# Nanobody replacements along an exposed strand of ribosomal protein uL14

The nanobody covers an exposed strand of the large ribosomal subunit protein uL14 from Fusobacterium nucleatum subsp. nucleatum, along with nearby acidic loops and the C-terminal tail. All structures and binding effects here are computed, and none has been tested experimentally.

Target sequence: MVQQQTILNVADNSGAKKLMVIRVLGGSRKRFGKIGDIVVASVKEAIPGGNVKKGDIVKAVIVRTRKETRRDDGSYIKFDDNAGVVINNNNEPRATRIFGPVARELRARNFMKILSLAIEVI

Starting nanobody: DVQLVESGGGLVQPGGSLRLSCAASGFTLSSSTNGWFRQAPGKEREFIGAISRGRRATFYAISEKGRFTISRDNSKNTLYLQMNSLRPEDTAVYYCAKTDRRVTKKPEEYDYWGQGTLVTVSS

Modelled complex:
């Protein structure tokens, strides 16, 4: 599950490679993040010379989790990593490409641009 | 030539566990969607779950929440189905299948199939 100090792979071409979760947004004392939740995170790895630097504080939306995501029909999905996409203050992706699959649950949370940029929505 | 060969089926008591293997040849498992299905006597082929291309996601059907786990060993080019807490209702022929499409539960969208391995759960 995604929580404080969880490392997220960055699933975009923003320049960040790894994020460490500082806080899960969405209310007082919220500890655990699900697909579609927004986190505040520090950049732990980044491409040299990019727009995003190690140590930067960014917002990101969780797009993949190792923990199962249950669906209304009782089916569920698990990913092999925990991953996020870096977003701006309008909750839009800062990047132009999304790497790997993203979860369909992003639609209910109105992350439509991320869905349109993803090669595969599962 | 693309081939899928299931193994590991057999007779098991209720509550038992079994791990099925699906050895792939003629293609790399990670480059395709790989699924497990089963067919009980007199029933249609039922989707169990699949692992996506690139090994990023595993999707499971509603029938057996939490009891079945799909995994893949790329060094052996082999897909696995770990089945725990088996019940008589799990008695079926189990098939692995491959498609170049995204994850799908529709059997007709899978291009290659193994010949199946029988699992019998009875006391």
């Amino acid at each position: 599950m995604v929580q404080q100090q969880t490392i997220l792979n960055v699933a975009d071409n923003s320049g960040a490679k790894k994020l460490m979760v500082i806080r899960v947004l969405g209310g007082s004392r919220k500890r655990f993040g699900k697909i579609g939740d927004i986190v505040v995170a520090s950049v732990k790895e980044a491409i040299p010379g990019g727009n995003v630097k190690k140590g930067d504080i960014v917002k990101a939306v969780i797009v993949r989790t190792r923990k199962e995501t249950r669906r209304d029909d009782g089916s569920y999905i698990k990913f092999d990593d925990n991953a996020g996409v870096v977003i701006n203050n309008n909750n839009e992706p800062r990047a132009t490409r999304i790497f790997g699959p993203v979860a369909r649950e992003l639609r209910a949370r109105n992350f439509m641009k991320i869905l349109s940029l993803a090669i595969e929505v599962i | 030539d693309v081939q899928l060969v299931e193994s590991g089926g057999g007779l098991v008591q209720p509550g038992g566990s079994l791990r099925l293997s699906c050895a792939a040849s003629g293609f790399t498992l990670s480059s395709s969607t790989n699924g497990w299905f089963r067919q009980a006597p007199g029933k249609e082929r039922e989707f169990i779950g699949a692992i996506s291309r690139g090994r990023r996601a595993t999707f499971y059907a509603i029938s057996e929440k939490g009891r079945f786990t799909i995994s893949r060993d790329n060094s052996k080019n082999t897909l696995y189905l770990q089945m725990n807490s088996l019940r008589p209702e799990d008695t079926a022929v189990y098939y692995c299948a491959k498609t170049d499409r995204r994850v799908t539960k529709k059997p007709e969208e899978y291009d290659y199939w193994g010949q199946g391995t029988l699992v019998t759960v009875s006391s």

Numbering is sequential along each chain, and residues belong to the binder unless marked as the target's. Initially, R56, T58 and Y60 form backbone hydrogen bonds with target D80, K78 and Y76 respectively, pairing CDR2 and the adjoining framework with the strand. Each variant is built on the running best and compared with it.

## CDR2 and its neighboring loops

What happens with R53Y, A57W and R102Y? R53 grazes target E120, R102 rests against it, and A57 lies against target I77 and F79.

Result: The variant is predicted to bind more weakly, so the starting design stays. It cannot be placed reliably on the target. Tryptophan may be too large for the alanine's space, though any of the replacements could be responsible.

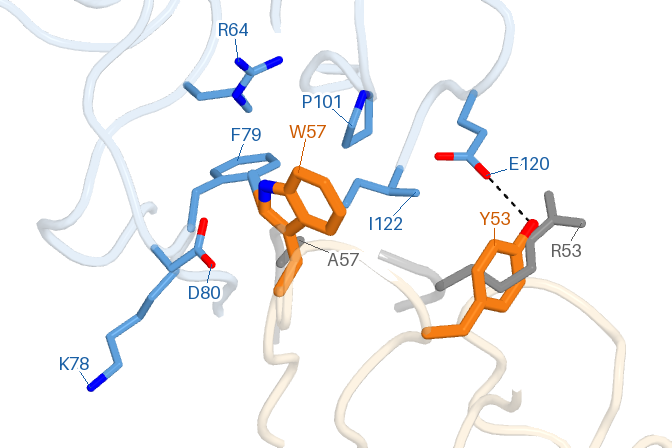
A57W and R53Y near target F79, E120 and I122, with old side chains gray, new ones orange and target residues blue. The close-ups each come from a single predicted structure, whose polar contacts are dashed; some don't hold up in repeat predictions, and the text doesn't count them.

How do N34T and T58E fare? N34 in CDR1 has no lasting target contact, while T58 pairs with the backbone of target K78.

Result: This variant scores slightly above the start and becomes the running best. E58 keeps the backbone bond and also lies against target K78, while T34 stays off the interface. Framework I62 gains a backbone bond to target G74, and G66 loses its bond to target Y76. Glutamate may suit the neighboring lysine, although no salt bridge appears.

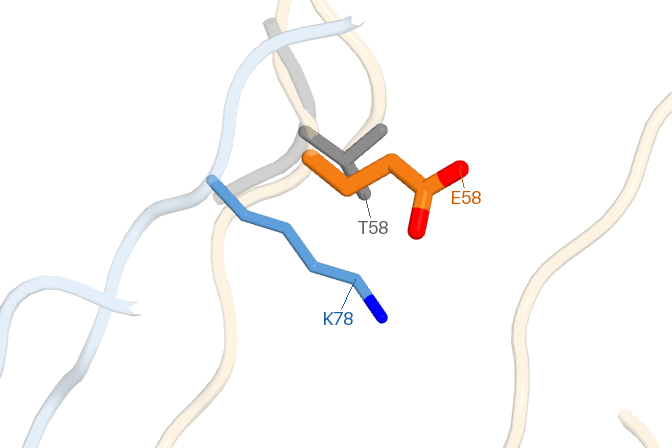
T58E beside target K78.

What follows from R55G, E58T and V103L? R55 brushes target D80, E58 pairs with and rests on target K78, and V103 in CDR3 makes no consistent contact.

Result: The combination is predicted to strengthen binding and is carried forward. L103 reaches target I122, T58 keeps only the backbone bond, and G55 has no regular partner. The added hydrophobic contact or glycine's flexibility may explain the gain.

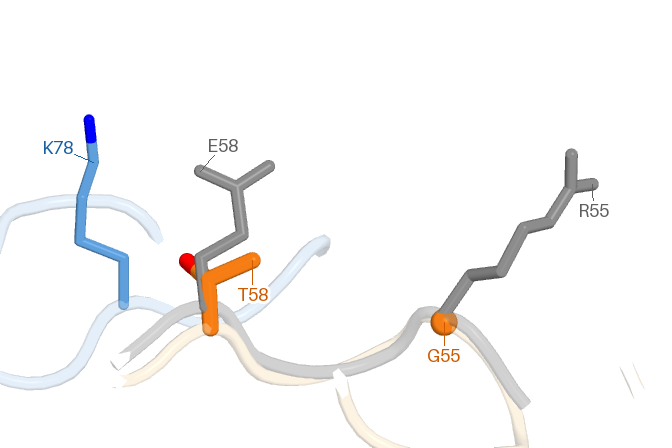
E58T and R55G, with target K78.

Do S30D and R53A matter? Neither old residue touches the target consistently in the running best.

Result: The pair is predicted to be neutral and is not kept. The new residues also stay clear of the target, which probably explains the tolerance.

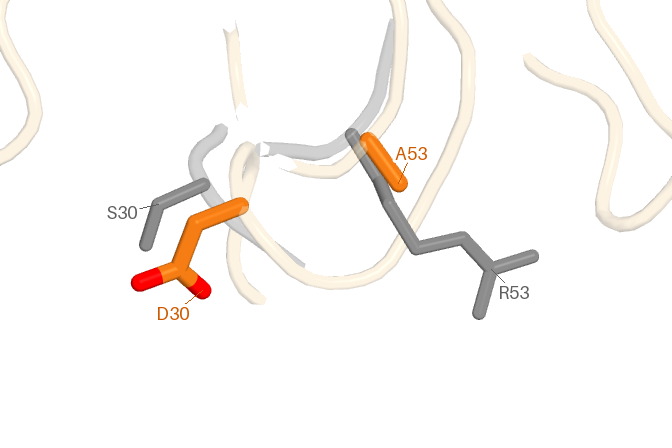
R53A and S30D, with no target residue near enough to draw.

## The acidic loop after the target strand

What do R56K and T58D do? Besides its backbone bond, R56 forms salt bridges with target D80 and D81 and rests on target D80 and P101, close to the target's positive R64. T58 pairs with target K78.

Result: Affinity is expected to fall sharply, and the running best stands. Both backbone bonds survive and D58 leans on target K78, but K56 forms no salt bridges. Positive charge alone may not substitute for arginine's reach and broad guanidinium group, although D58 could share the cost.

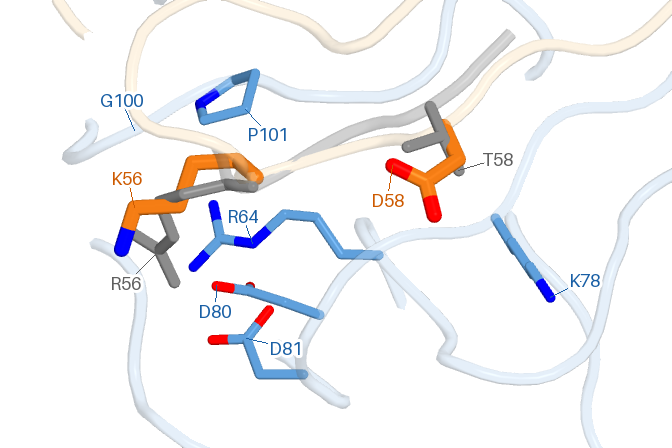
R56K and T58D near target K78, D80 and D81.

How does G55Y with R56F compare? G55 has no regular partner, while R56 bridges target D80 and D81.

Result: The variant scores below the running best and is dropped. Y55 only brushes target D80. F56 retains the backbone bond and contact with target P101 but cannot form salt bridges, a likely cost. A57 and L103 also lose touch with target I122.

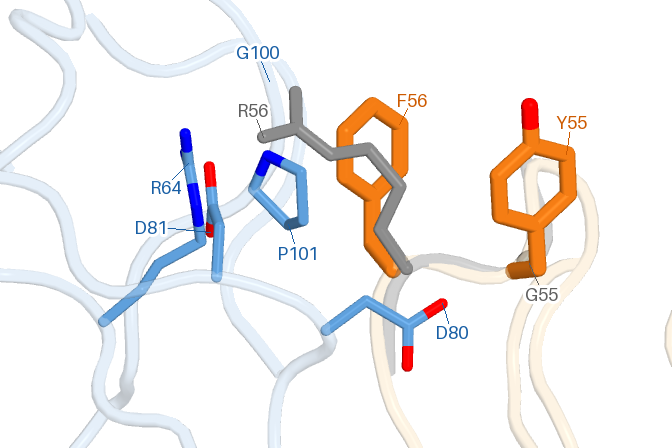
R56F and G55Y near target D80, D81 and P101.

What about G55S, R56Y and F59Y? G55 is free of steady contacts, R56 engages the target's aspartates, and F59 lies on target S75.

Result: These replacements are predicted to weaken binding and are set aside. S55 grazes target D80, and Y56 lies against target G100 and P101. Y59 hydrogen-bonds to target S75 and reaches target Y76 and I77. The additions apparently fail to offset the missing salt bridges.

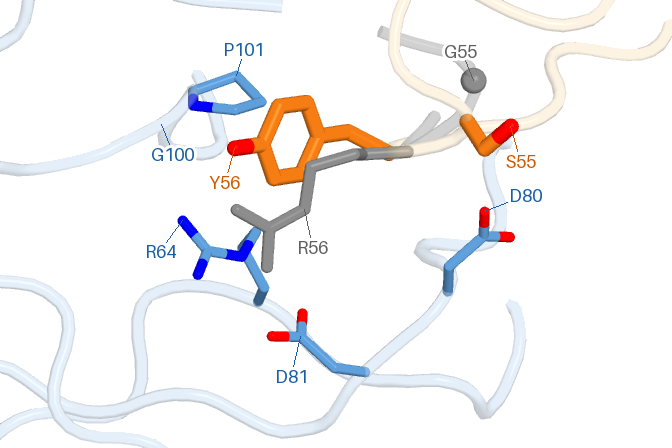
R56Y and G55S near target D80, G100 and P101.

What is the effect of R56F with K105H? R56 bridges target D80 and D81, and K105 in CDR3 skims target D73.

Result: The pair is predicted to be strongly deleterious and is discarded. No dependable bound arrangement emerges, so contacts cannot explain the size of the drop. Losing arginine probably contributes, and the milder outcome of the earlier R56F variant suggests that the accompanying replacement matters too.

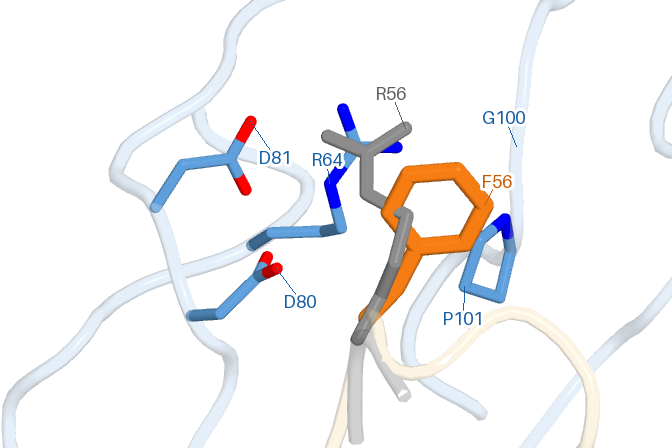
R56F near target R64, D80, D81 and P101.

## The middle of the strand

What does F59V do alone? The F59 ring sits against target S75.

Result: The variant is predicted to bind more tightly and becomes the running best. V59 contacts target I77 instead, and the backbone of G66 regains its bond to target Y76. A compact, beta-branched side chain favors strand geometry and may fit beside the isoleucine better than a ring does.

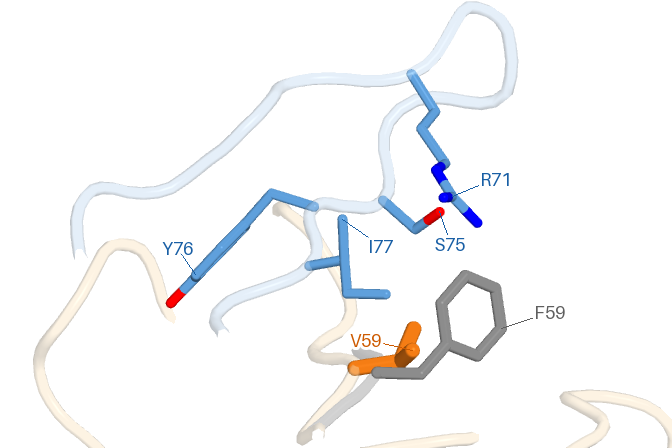
F59V beside target S75, Y76 and I77.

How do V59F, R101K and L103A fare together? V59 touches target I77, while neither R101 nor L103 holds a steady contact in this running best.

Result: They are expected to reduce affinity and are not adopted. F59 touches target I77 and I122, but the G66 bond disappears. Since K101 and A103 make no lasting contacts, the returning ring is the likeliest cause.

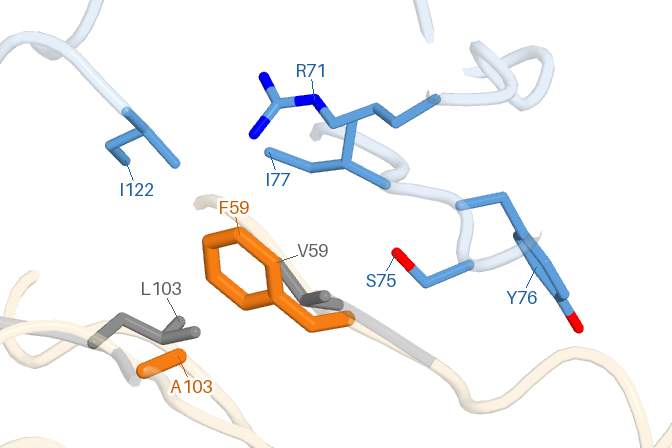
V59F and L103A near target I77 and I122.

What if R53W accompanies V59F and L103A? R53 and L103 lack regular partners, and V59 rests on target I77.

Result: This variant scores far below the running best, which stays. W53 lies against target E120 and hydrogen-bonds to it, while F59 sits on target S75. A57 loses target I122, and the G66 bond is again absent. Added bulk at both CDR2 positions may disturb the fit along the strand.

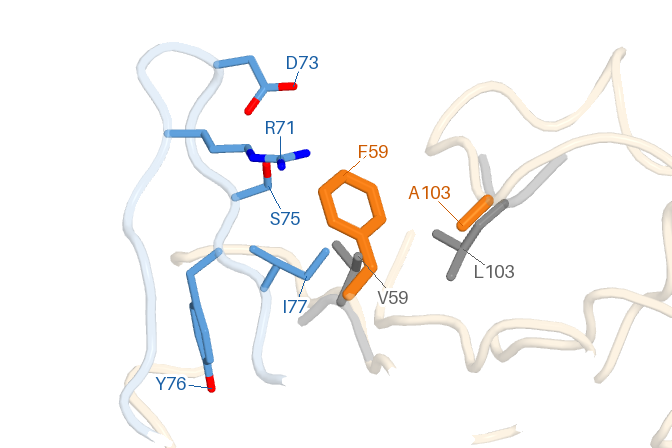
V59F and L103A near target S75, Y76 and I77.

## The strand and its flanking loops

Where do T58E and K106Y lead? T58 pairs with the backbone of target K78, and K106 has no consistent contact.

Result: The pair is expected to enhance affinity and is carried forward. E58 keeps the backbone bond, and Y106 just grazes target D73. A57 gains target I77 and I62 gains target R70 and S75, although the G66 bond and a K105 salt bridge to target D73 are lost. A better overall fit is plausible, but neither replacement can be credited separately.

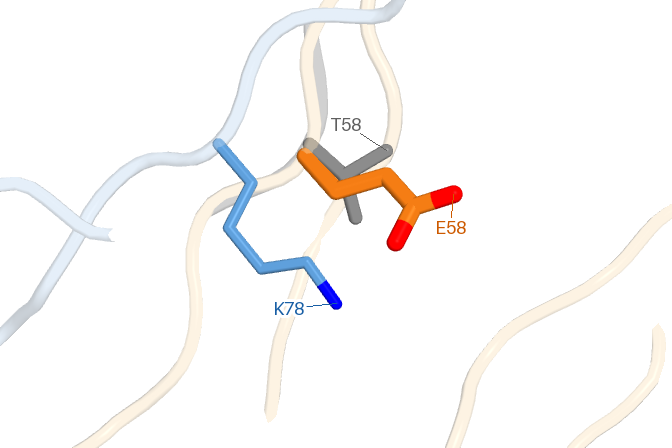
T58E next to target K78.

What comes of R56E, V59L and L103G? R56 bridges target D80 and D81, V59 touches target I77, and L103 now rests on target I122.

Result: Weaker binding is predicted, leaving the running best unchanged. E56 keeps the backbone bond but loses the salt bridges and sits near target E120, so charge repulsion probably contributes. L59 spans target S75 and I77, G103 scarcely reaches target I122, and R53 gains a salt bridge to target E120.

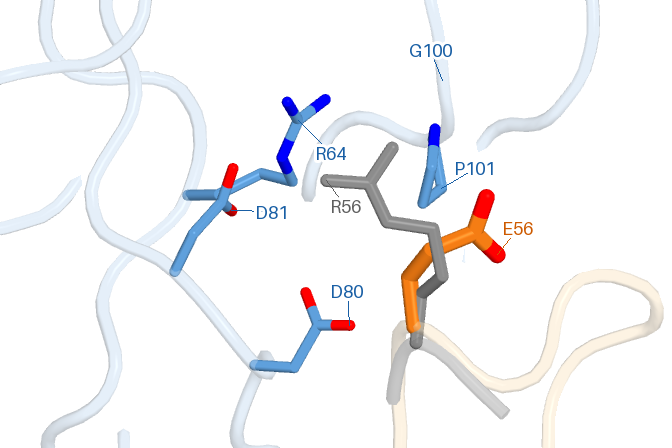
R56E near target R64, D80 and D81.

How do S31D, T34N and V59F compare? S31 and T34 make no lasting contacts, while V59 lies against target I77.

Result: The variant is predicted to bind much more weakly and is dropped. The CDR1 residues remain off the interface. F59 lies on target S75 and Y76, while I62 loses its backbone bond to target G74 and its contacts with target R70 and S75. The ring may unsettle this end of the pairing.

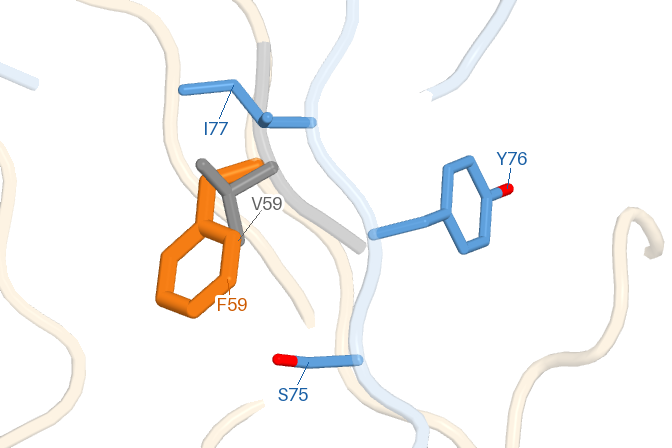
V59F beside target S75, Y76 and I77.

What changes with L103W and K105R? L103 touches target I122, and K105 rests on target D73 and hydrogen-bonds to its backbone.

Result: The variant scores about level with the running best and is not kept. Both new residues preserve those contacts, and R105 adds a salt bridge to target D73, while A57 loses target I77. These sites seem to accept larger side chains without net benefit.

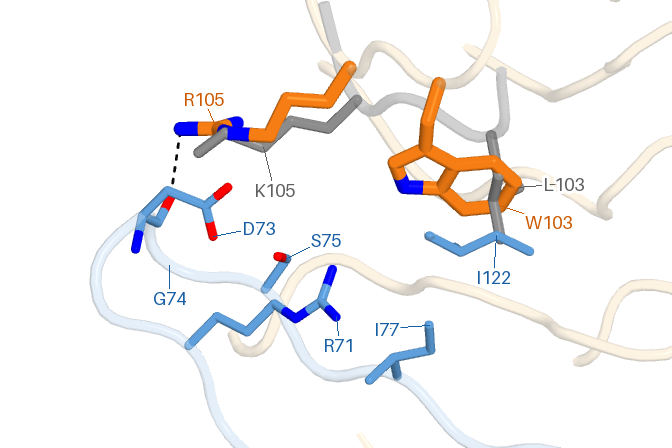
K105R and L103W near target D73 and I122.

What do E58L, V59F and Y106K bring? E58 pairs with target K78, V59 contacts target I77, and Y106 brushes target D73.

Result: The set is predicted to weaken binding greatly and is discarded. L58 keeps the backbone bond, and K106 has no regular partner. F59 again lies on target S75 and Y76 as I62 loses its bond to target G74. This recurrence points to phenylalanine, though the other replacements may add to the loss.

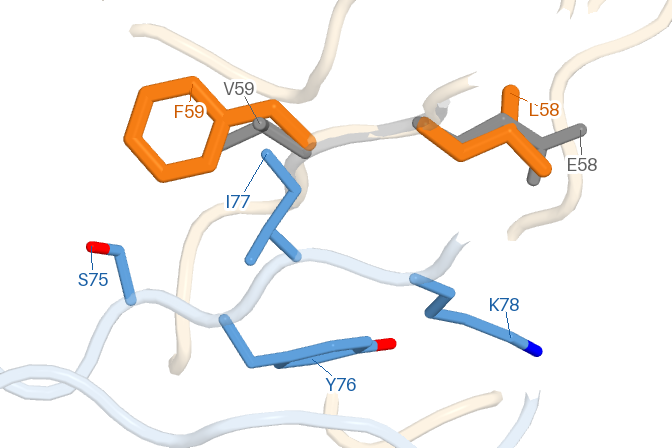
V59F and E58L along target S75, Y76, I77 and K78.

## The whole interface

The best design carries N34T, R55G, T58E, F59V, V103L and K106Y. It is predicted to bind far more tightly than the start, with a confidently modelled interface.

Final sequence: DVQLVESGGGLVQPGGSLRLSCAASGFTLSSSTTGWFRQAPGKEREFIGAISRGGRAEVYAISEKGRFTISRDNSKNTLYLQMNSLRPEDTAVYYCAKTDRRLTKYPEEYDYWGQGTLVTVSS

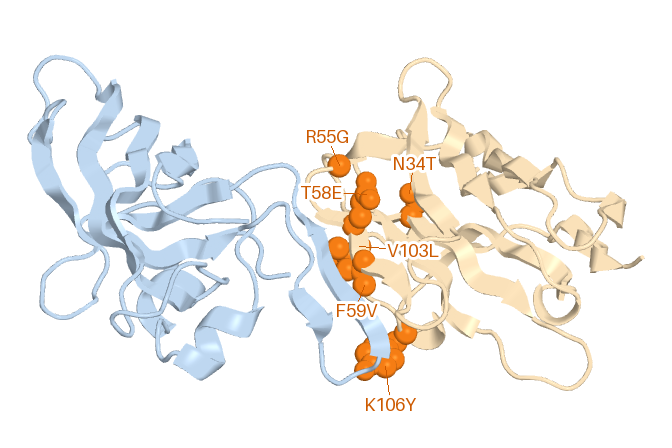
The final complex, with the target pale blue, the binder pale orange and side chains that differ from the start as orange spheres.

The predictions favor a binder whose backbone at positions 56, 58, 60 and 62 pairs with target D80, K78, Y76 and G74. They favor arginine at 56, facing target D80 and D81. Every variant with lysine, glutamate or an aromatic residue there scores lower, although each also carries other replacements.

Along the strand, the preferred side chains are compact and hydrophobic: alanine at 57 against target I77, F79 and I122, and valine at 59 against target I77. Glutamate and threonine both serve at 58, while Y60 and I62 supply framework contacts. In CDR3, leucine or tryptophan at 103 can cover target I122, and lysine or arginine at 105 can meet target D73.

The predictions argue against giving up R56, restoring phenylalanine at 59 and, less certainly, placing large aromatic residues at 53 or 57.